A minibinder against a cobinamide kinase, edit by edit

The target was the bifunctional adenosylcobinamide kinase/adenosylcobinamide-phosphate guanylyltransferase from Eubacteriales, with this sequence: MVIKMTILIIGGACQGKRAYATETFSLAPEEILPADSEQITESIRCIDALHLRVKTLIETEDNPKEAFDRLAMLCRDKIVICDDILCGIVPLEPAMREWREYTGRLLCLLAKQADCVIRMQCGIAQIIKGSLNGI

The starting design was a minibinder of 87 residues: GEEIKKYLIRVNYIEDEEFDIEYYLVTVSLVDDPDDIIFQEMVPALYDPEEFKNIEIVFEGSLKELYEKLNYILSKLGVPEDYLSNF

Here is the predicted structure of the unmutated complex.
Amino acid sequence: MVIKMTILIIGGACQGKRAYATETFSLAPEEILPADSEQITESIRCIDALHLRVKTLIETEDNPKEAFDRLAMLCRDKIVICDDILCGIVPLEPAMREWREYTGRLLCLLAKQADCVIRMQCGIAQIIKGSLNGI
Amino acid sequence: GEEIKKYLIRVNYIEDEEFDIEYYLVTVSLVDDPDDIIFQEMVPALYDPEEFKNIEIVFEGSLKELYEKLNYILSKLGVPEDYLSNF
Repeated sequence: MVIKMTILIIGGACQGKRAYATETFSLAPEEILPADSEQITESIRCIDALHLRVKTLIETEDNPKEAFDRLAMLCRDKIVICDDILCGIVPLEPAMREWREYTGRLLCLLAKQADCVIRMQCGIAQIIKGSLNGI
Repeated sequence: GEEIKKYLIRVNYIEDEEFDIEYYLVTVSLVDDPDDIIFQEMVPALYDPEEFKNIEIVFEGSLKELYEKLNYILSKLGVPEDYLSNF
């Protein structure tokens, strides 16, 4: 029996997260959720740019907590790629602060649930939780 | 740069039942304007360092020295050292 895993890959913009995920997990392009789609089919193994999806949800949904819960559930048993946008200077705009906060909360939840958490810096992967055993 | 300022560094352990998460919120403000957060990091509580709950530190130094101090604090919370590298 193959046990599905949740793998979280985080790091700043342009730190090589997508390239690392694609190579490490042998992802075909059709297995990555398209940027403008929220439909997760059986073939989807990877959700890229989670932070941008959070931004869209905050800007468009009447109840962002319900949208957060839905997105969190859809990320289970997936390879999830997200900028950790909490680092550095806090934005002055209230909407940008809300986006950073919801993204941070989601990352905390996914890190808690994940079997493996990987942080990328300058193309180098560091495992900060779990392992990639059997992958 | 090299300008010396007084910073208020805060580490708060947060349990958020609405989102079912636990994390350390690391914030920095100037001592004279403690509500204007100029740096913030939300660190998942993957480790159990109970001694780091609700700490406030007044730190005087340059911005570079502040980042070195923050890297040290973040390393104690489980973030790899040198996470806040040079800009």

The site took in a target helix running from R100 to K112, the helical residues K65 and F68, a loop from D84 to V90, and strand residues including R119, I128 and K129. The binder laid F19, I21, Y23, M42 and P44 against the long helix, and its acidic D16, D20 and E22 paired with the target's R105 and K112. Its third strand, which included positions 38 to 42, ran beside the target loop, while its L46 reached toward K129.

All structures and outcomes here were computed, so every statement about binding is a prediction from a modeled interface, not a measurement. Each variant was made from the best design so far, called the reference, and compared with it.

1. D82L+Y83K left predicted binding about the same. Both positions lay in a late loop of the binder. Y83 had hydrogen-bonded to the target's D84 and R119 and rested against C87, whereas the lysine found no lasting partner. At position 82, an aspartate that only grazed the target's Q121 became a leucine lying against R119. The new contact may have offset the lost ones, or this loop may have contributed little. The starting design remained the reference.

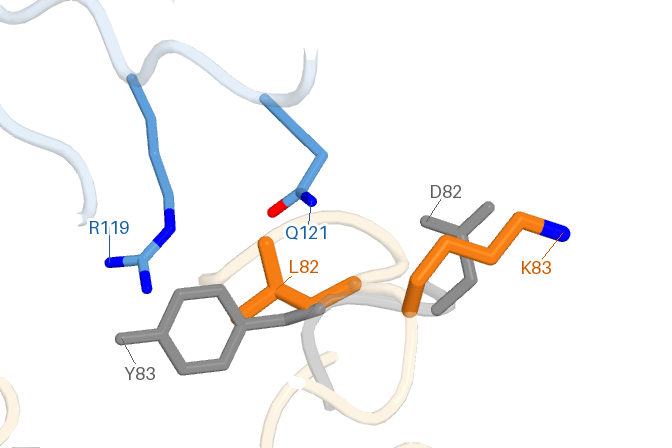
Y83K and D82L near the target's R119 and Q121, with the old binder laid onto the new pose, old side chains in gray, new ones in orange and target residues in blue. Each close-up shows one of several predicted models, with close polar atoms joined by dashes; the discussion ignores those that don't recur across predictions.

2. With D16L+L46S+Y67E, predicted binding was much weaker. The variant could not be placed on the target with confidence, so only the old contacts offered clues. D16, in the binder's first strand, had formed a salt bridge with the target's R105, which leucine cannot do. L46 had covered the target's A111 and K129, a job for which serine is small and polar. Y67, in a binder helix, had no regular contact with the target, though a charge there might have disturbed the fold. Any of these could have been responsible, and none was kept.

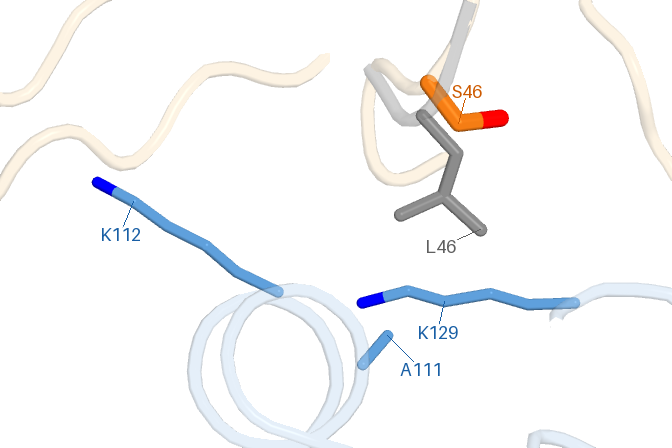
L46S beside the target's A111, K112 and K129, with the variant laid onto the earlier design's pose.

3. E22T+E41Y gave weaker predicted binding. In the binder's second strand, E22 had made a salt bridge with the target's K112, and the short, neutral threonine lost touch with the target. In the third strand, Y41 lay against the target's L86 and C87 as the glutamate had, but without its hydrogen bond to the C87 backbone. The lost charge pair was a plausible cause, although the edits were not tested separately. The reference stood.

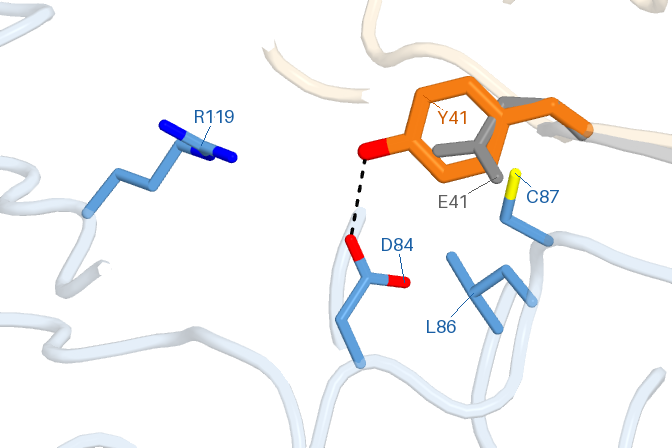
E41Y with the target's D84, L86, C87 and R119.

4. Predicted binding was essentially unchanged by Q40H+E41Y. The binder's Q40 had only skimmed the target loop and R100. Histidine sat closer, touching V90 and hydrogen-bonding to R100, while its backbone paired with that of the target's G88. Y41 again lay on L86 and C87, and this time also hydrogen-bonded to D84. These additions brought no clear gain, a reminder that more contacts need not mean a better interface. Neither edit was carried forward from this variant.

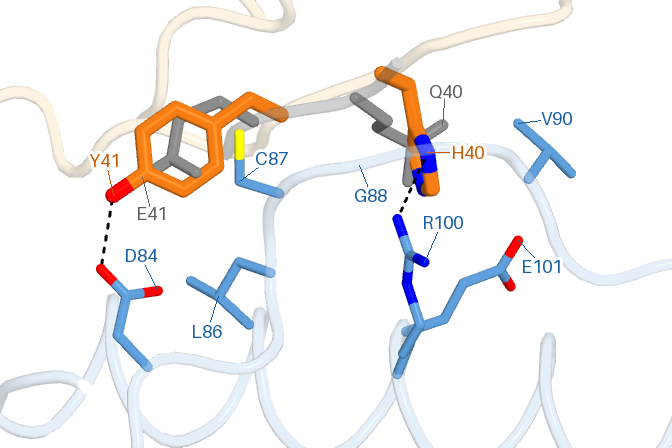
Q40H and E41Y among the target's D84, L86, C87, G88, V90, R100 and E101.

5. E41R alone made no appreciable difference to predicted binding. The arginine formed a salt bridge with the target's D84 and stayed against L86, but gave up the glutamate's contacts with C87. Farther away, the binder's D82 gained a hydrogen bond to Q121 and its P80 left I128. A positive side chain suited the nearby aspartate, yet in this background the gains and losses appeared to cancel, and the reference did not change.

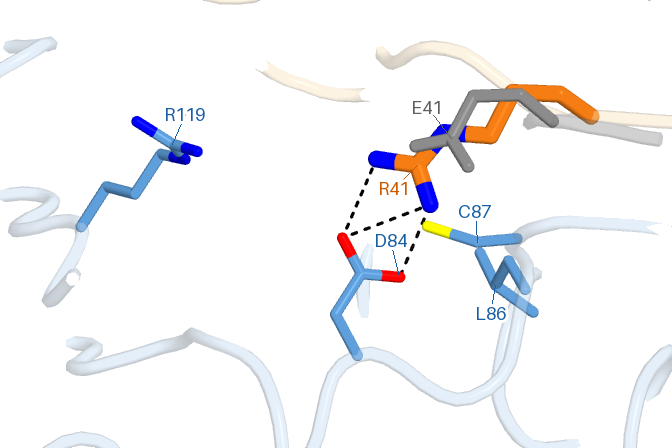
E41R with the target's D84, L86, C87 and R119.

6. For I21L+F39L+L46Y, the prediction was weaker binding. The two leucines kept their predecessors' partners, with L21 on the target's R105, C108 and L109, and L39 on G88. The larger Y46 still touched A111 but no longer K129. Elsewhere, the salt bridge from the binder's D20 to K112 disappeared, as did hydrogen bonds from its E41 and Y47 to the target backbone, although Y83 gained a backbone hydrogen bond to R119. The altered shapes may have shifted how the binder sat, but no single edit could be blamed. All three were dropped.

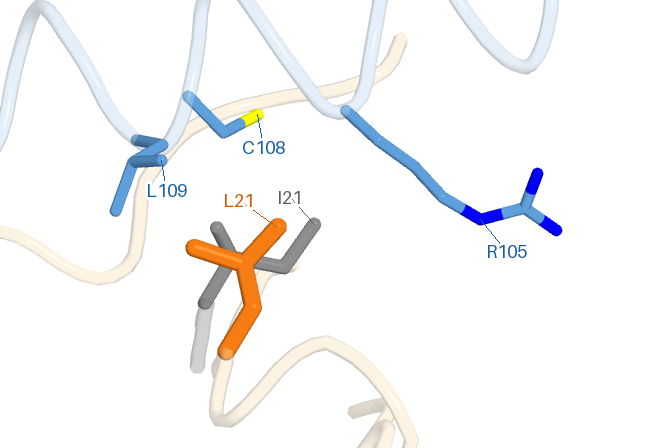
I21L against the target's R105, C108 and L109.

7. Q40I+P44Y+L46D made predicted binding much weaker. No reliable placement emerged for the complex. In the reference, the compact P44 of a binder loop had fitted against the target's C108 and A111, where a tyrosine might have been too bulky. Aspartate at position 46 put a charge where leucine had covered A111, and isoleucine at position 40 offered nothing polar to the nearby R100 and E101. These explanations remained conjecture, and the variant was set aside.

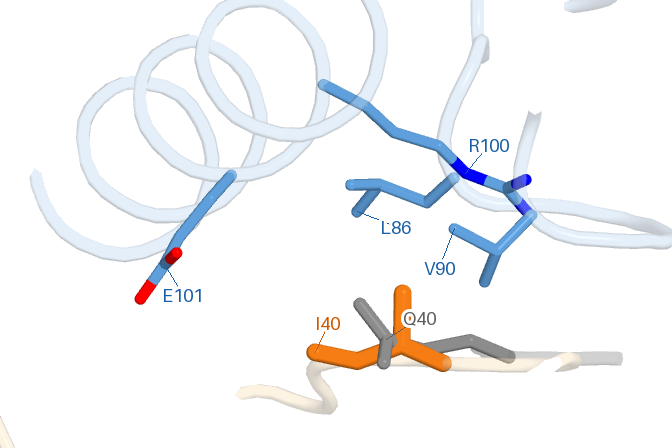
Q40I near the target's L86, V90, R100 and E101.

8. Q40R+E41Y strengthened predicted binding. Where the binder's glutamine had made only glancing contact, R40 formed a salt bridge with the target's E101, and its backbone hydrogen-bonded to that of G88. Y41 lay on L86 and C87. Variant 4 had carried the same tyrosine and the same backbone pairing, and differed in sequence only by histidine at position 40. That comparison pointed to the arginine, probably because its length and positive charge suited E101. This variant became the reference, with both edits retained.

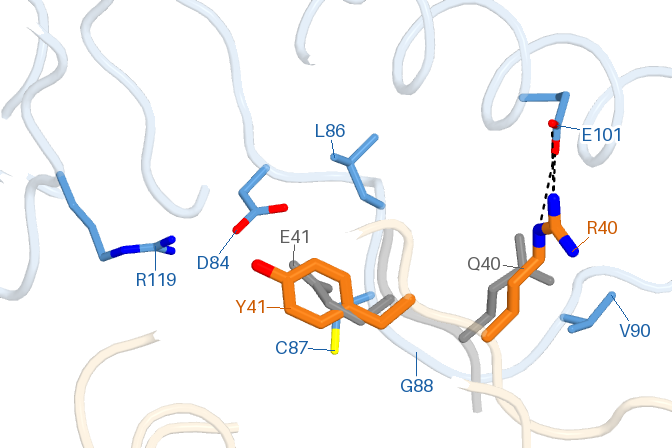
Q40R and E41Y with the target's D84, L86, C87, G88, V90, E101 and R119.

9. Binding was predicted to be weaker after R40H+M42H. H40 leaned on the target's R100, having lost both the salt bridge to E101 and the backbone bond to G88. The binder's M42 had stretched across G104, R105 and C108 on the target helix. H42 hydrogen-bonded to E101 and still touched G104, but left R105 and C108. A new salt bridge from the binder's E18 to R105 evidently did not make up the difference. Both the lost charge pair and the lost nonpolar cover could have mattered, so R40 and M42 stayed.

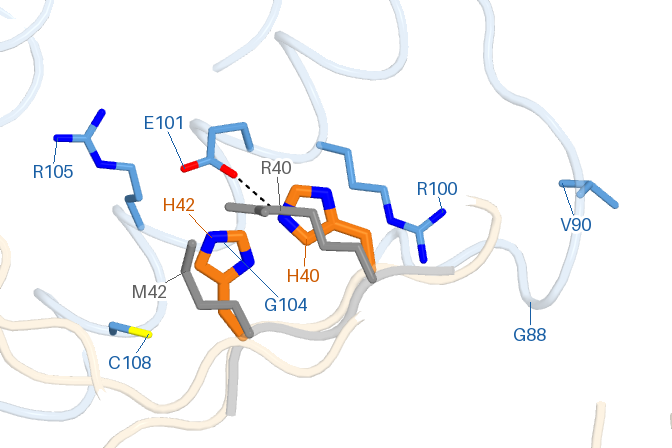
M42H and R40H with the target's G88, V90, R100, E101, G104, R105 and C108.

10. I38W+A45P+L46I produced stronger predicted binding. In the binder's third strand, W38 preserved the backbone hydrogen bond to the target's V90 and added side-chain contact with I89. I46 kept the leucine's contacts with A111 and I128 and also reached V117. P45, like the alanine before it, had no consistent contact with the target, though it may have stiffened its loop. The broader hydrophobic coverage probably outweighed the hydrogen bonds lost by the binder's Y47 and Y83, but the credit could not be divided among the edits. All three entered the new reference.

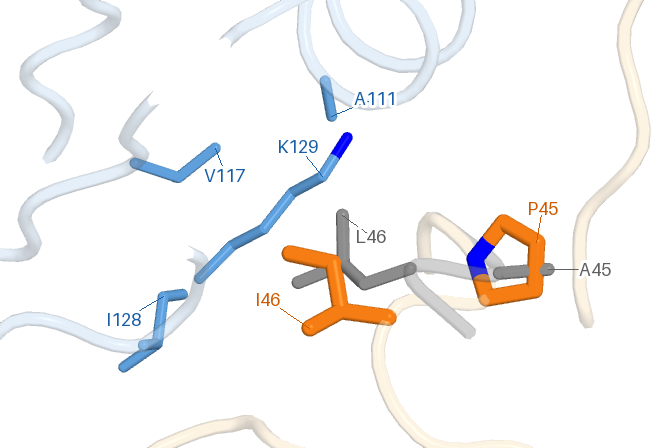
L46I and A45P near the target's A111, V117, I128 and K129.

11. D82E+F87N had no clear effect on predicted binding. In the reference, the binder's D82 touched the target's Q121, and its terminal F87 rested on C87 and G88. Neither replacement held on to the target. Losing even an aromatic contact at little apparent cost suggested that this end of the binder was peripheral. The reference was kept.

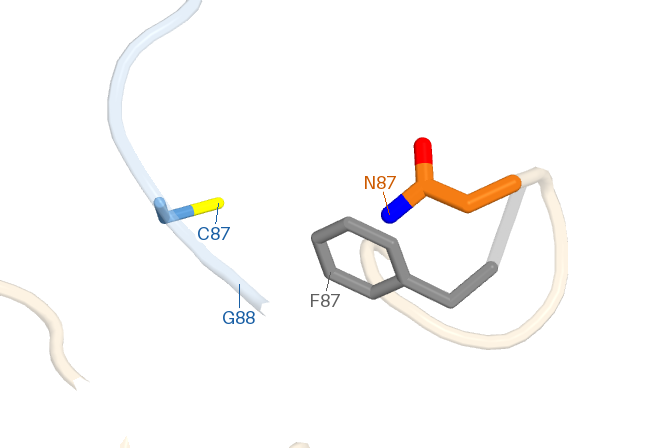
F87N beside the target's C87 and G88.

12. Much weaker predicted binding followed I21Y+P44A. The modeling found no trustworthy pose. Both original residues had pressed on the target's C108, with I21 also meeting R105 and L109, and P44 meeting A111. Tyrosine may have crowded the helix, while alanine would have offered less surface and less loop rigidity than proline. Which mattered more was unresolved, and both edits were discarded.

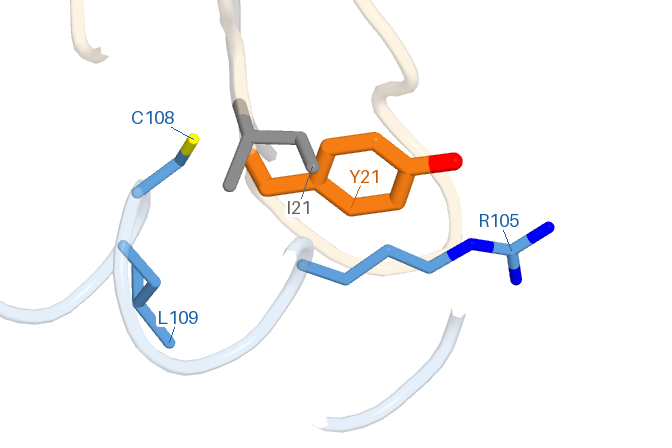
I21Y with the target's R105, C108 and L109.

13. With D82N, predicted binding stayed about level. Removing this charge from the binder loop ended its contact with the target's Q121. Nearby, the binder's Y83 regained its hydrogen bond to D84 and F87 slipped off C87. Together with the leucine and glutamate tried earlier, the result suggested that position 82 was tolerant. The edit was not adopted.

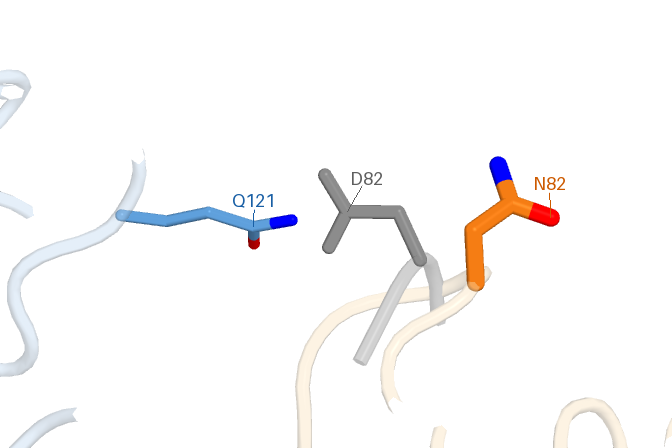
D82N near the target's Q121.

14. Y41R led to stronger predicted binding. The tyrosine had lain against the target's L86 and C87. Arginine kept the L86 contact, hydrogen-bonded to that residue's backbone and formed a salt bridge with D84, while the binder's F87 lost touch with C87. As the only edit, it accounted for the gain. Yet arginine had also reached D84 in variant 5 without benefit. There it had replaced glutamate, in a binder lacking R40 and W38, so its value apparently depended on what it replaced or on its neighbors. The added backbone bond may have reflected a better-seated strand. This became the reference.

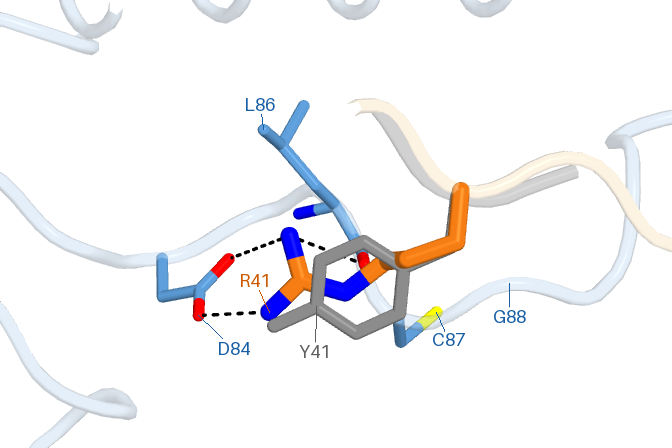
Y41R with the target's D84, L86, C87 and G88.

15. F39D+I46T+G78A weakened predicted binding greatly. The binder's F39 had covered the target's G88, whose lack of a side chain leaves room for a ring, and aspartate scarcely reached it. T46 retained K129 but lost the hydrophobic V117 and I128. Position 78, in a binder loop, went from brushing I128 to having no stable contact. The binder's W38 also lost I89 and V90, and R41 lost its salt bridge, suggesting that the third strand had loosened from the target loop. The edits were rejected together.

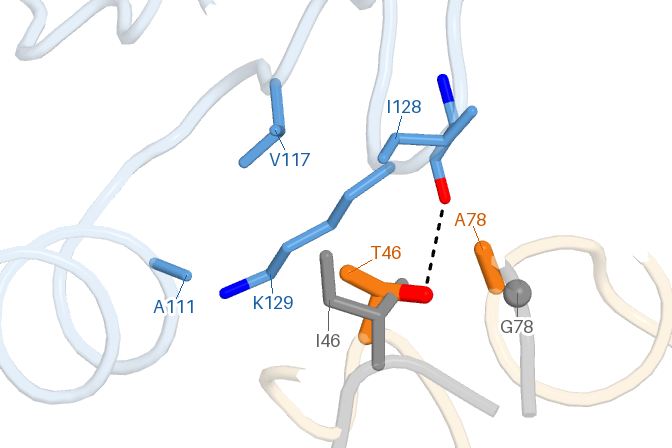
I46T and G78A near the target's A111, V117, I128 and K129.

16. F19M+E22D came out with much weaker predicted binding. In a binder loop, F19 had nestled among the target's K65, F68, Y102 and R105. Methionine kept the others but lost the aromatic Y102. D22 had the same charge as glutamate but was one carbon shorter, and it fell short of a salt bridge with K112. The binder's I21 also came away from C108. Both edits looked conservative, yet ring shape, reach or both seemed to matter here, and the reference was unchanged.

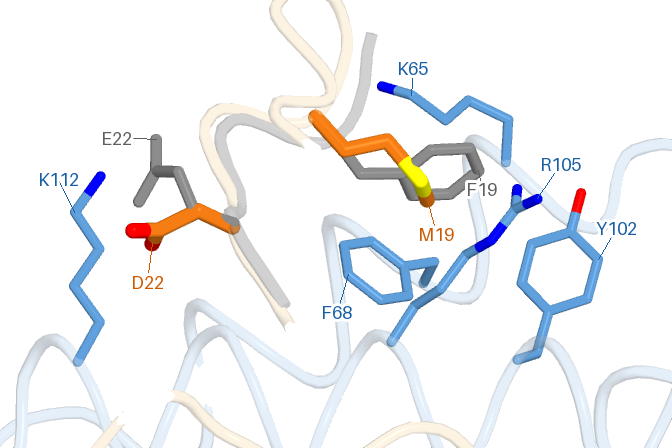
F19M and E22D with the target's K65, F68, Y102, R105 and K112.

The best design overall was variant 14, which carried I38W+Q40R+E41R+A45P+L46I relative to the start. Its modeled interface was confident, and its predicted binding was much stronger than that of the starting design.

Its sequence was: GEEIKKYLIRVNYIEDEEFDIEYYLVTVSLVDDPDDIWFRRMVPPIYDPEEFKNIEIVFEGSLKELYEKLNYILSKLGVPEDYLSNF

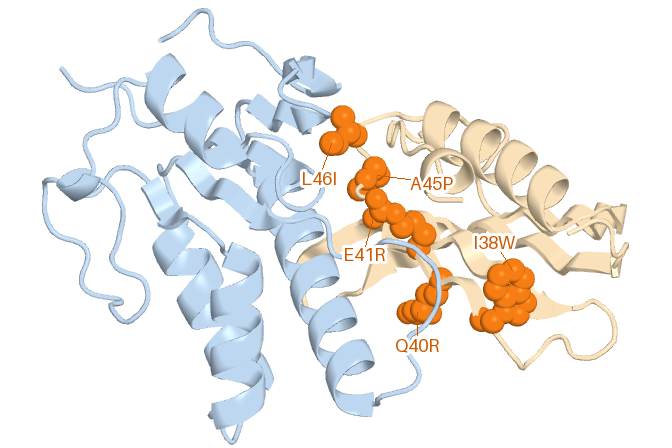
The whole final complex, with the target in pale blue, the binder in pale orange and the side chains that differ from the start as orange spheres.

Along the target's long helix, the predictions favored keeping the binder's original fit. That meant an aromatic F19 beside F68 and Y102, nonpolar I21, M42 and P44 around C108, and acidic D20 and E22 facing K112, with glutamate's full reach at position 22. Along the target loop, they favored a strand that paired with the backbone of G88 and V90, with large aromatic side chains at positions 38 and 39 and arginines at 40 and 41 to meet E101 and D84. At position 46 they favored a branched hydrophobic residue lying on V117 and I128.

The predictions disfavored variants with polar residues at 39, 42 or 46, tyrosine at 21, 44 or 46, or a shorter side chain at 22, although these edits always came in combination and their individual costs remained uncertain. Changes at binder positions 82, 83 and 87 mattered little. What the models rewarded was close nonpolar contact on the helix and loop, joined to charged side chains long enough to reach their partners.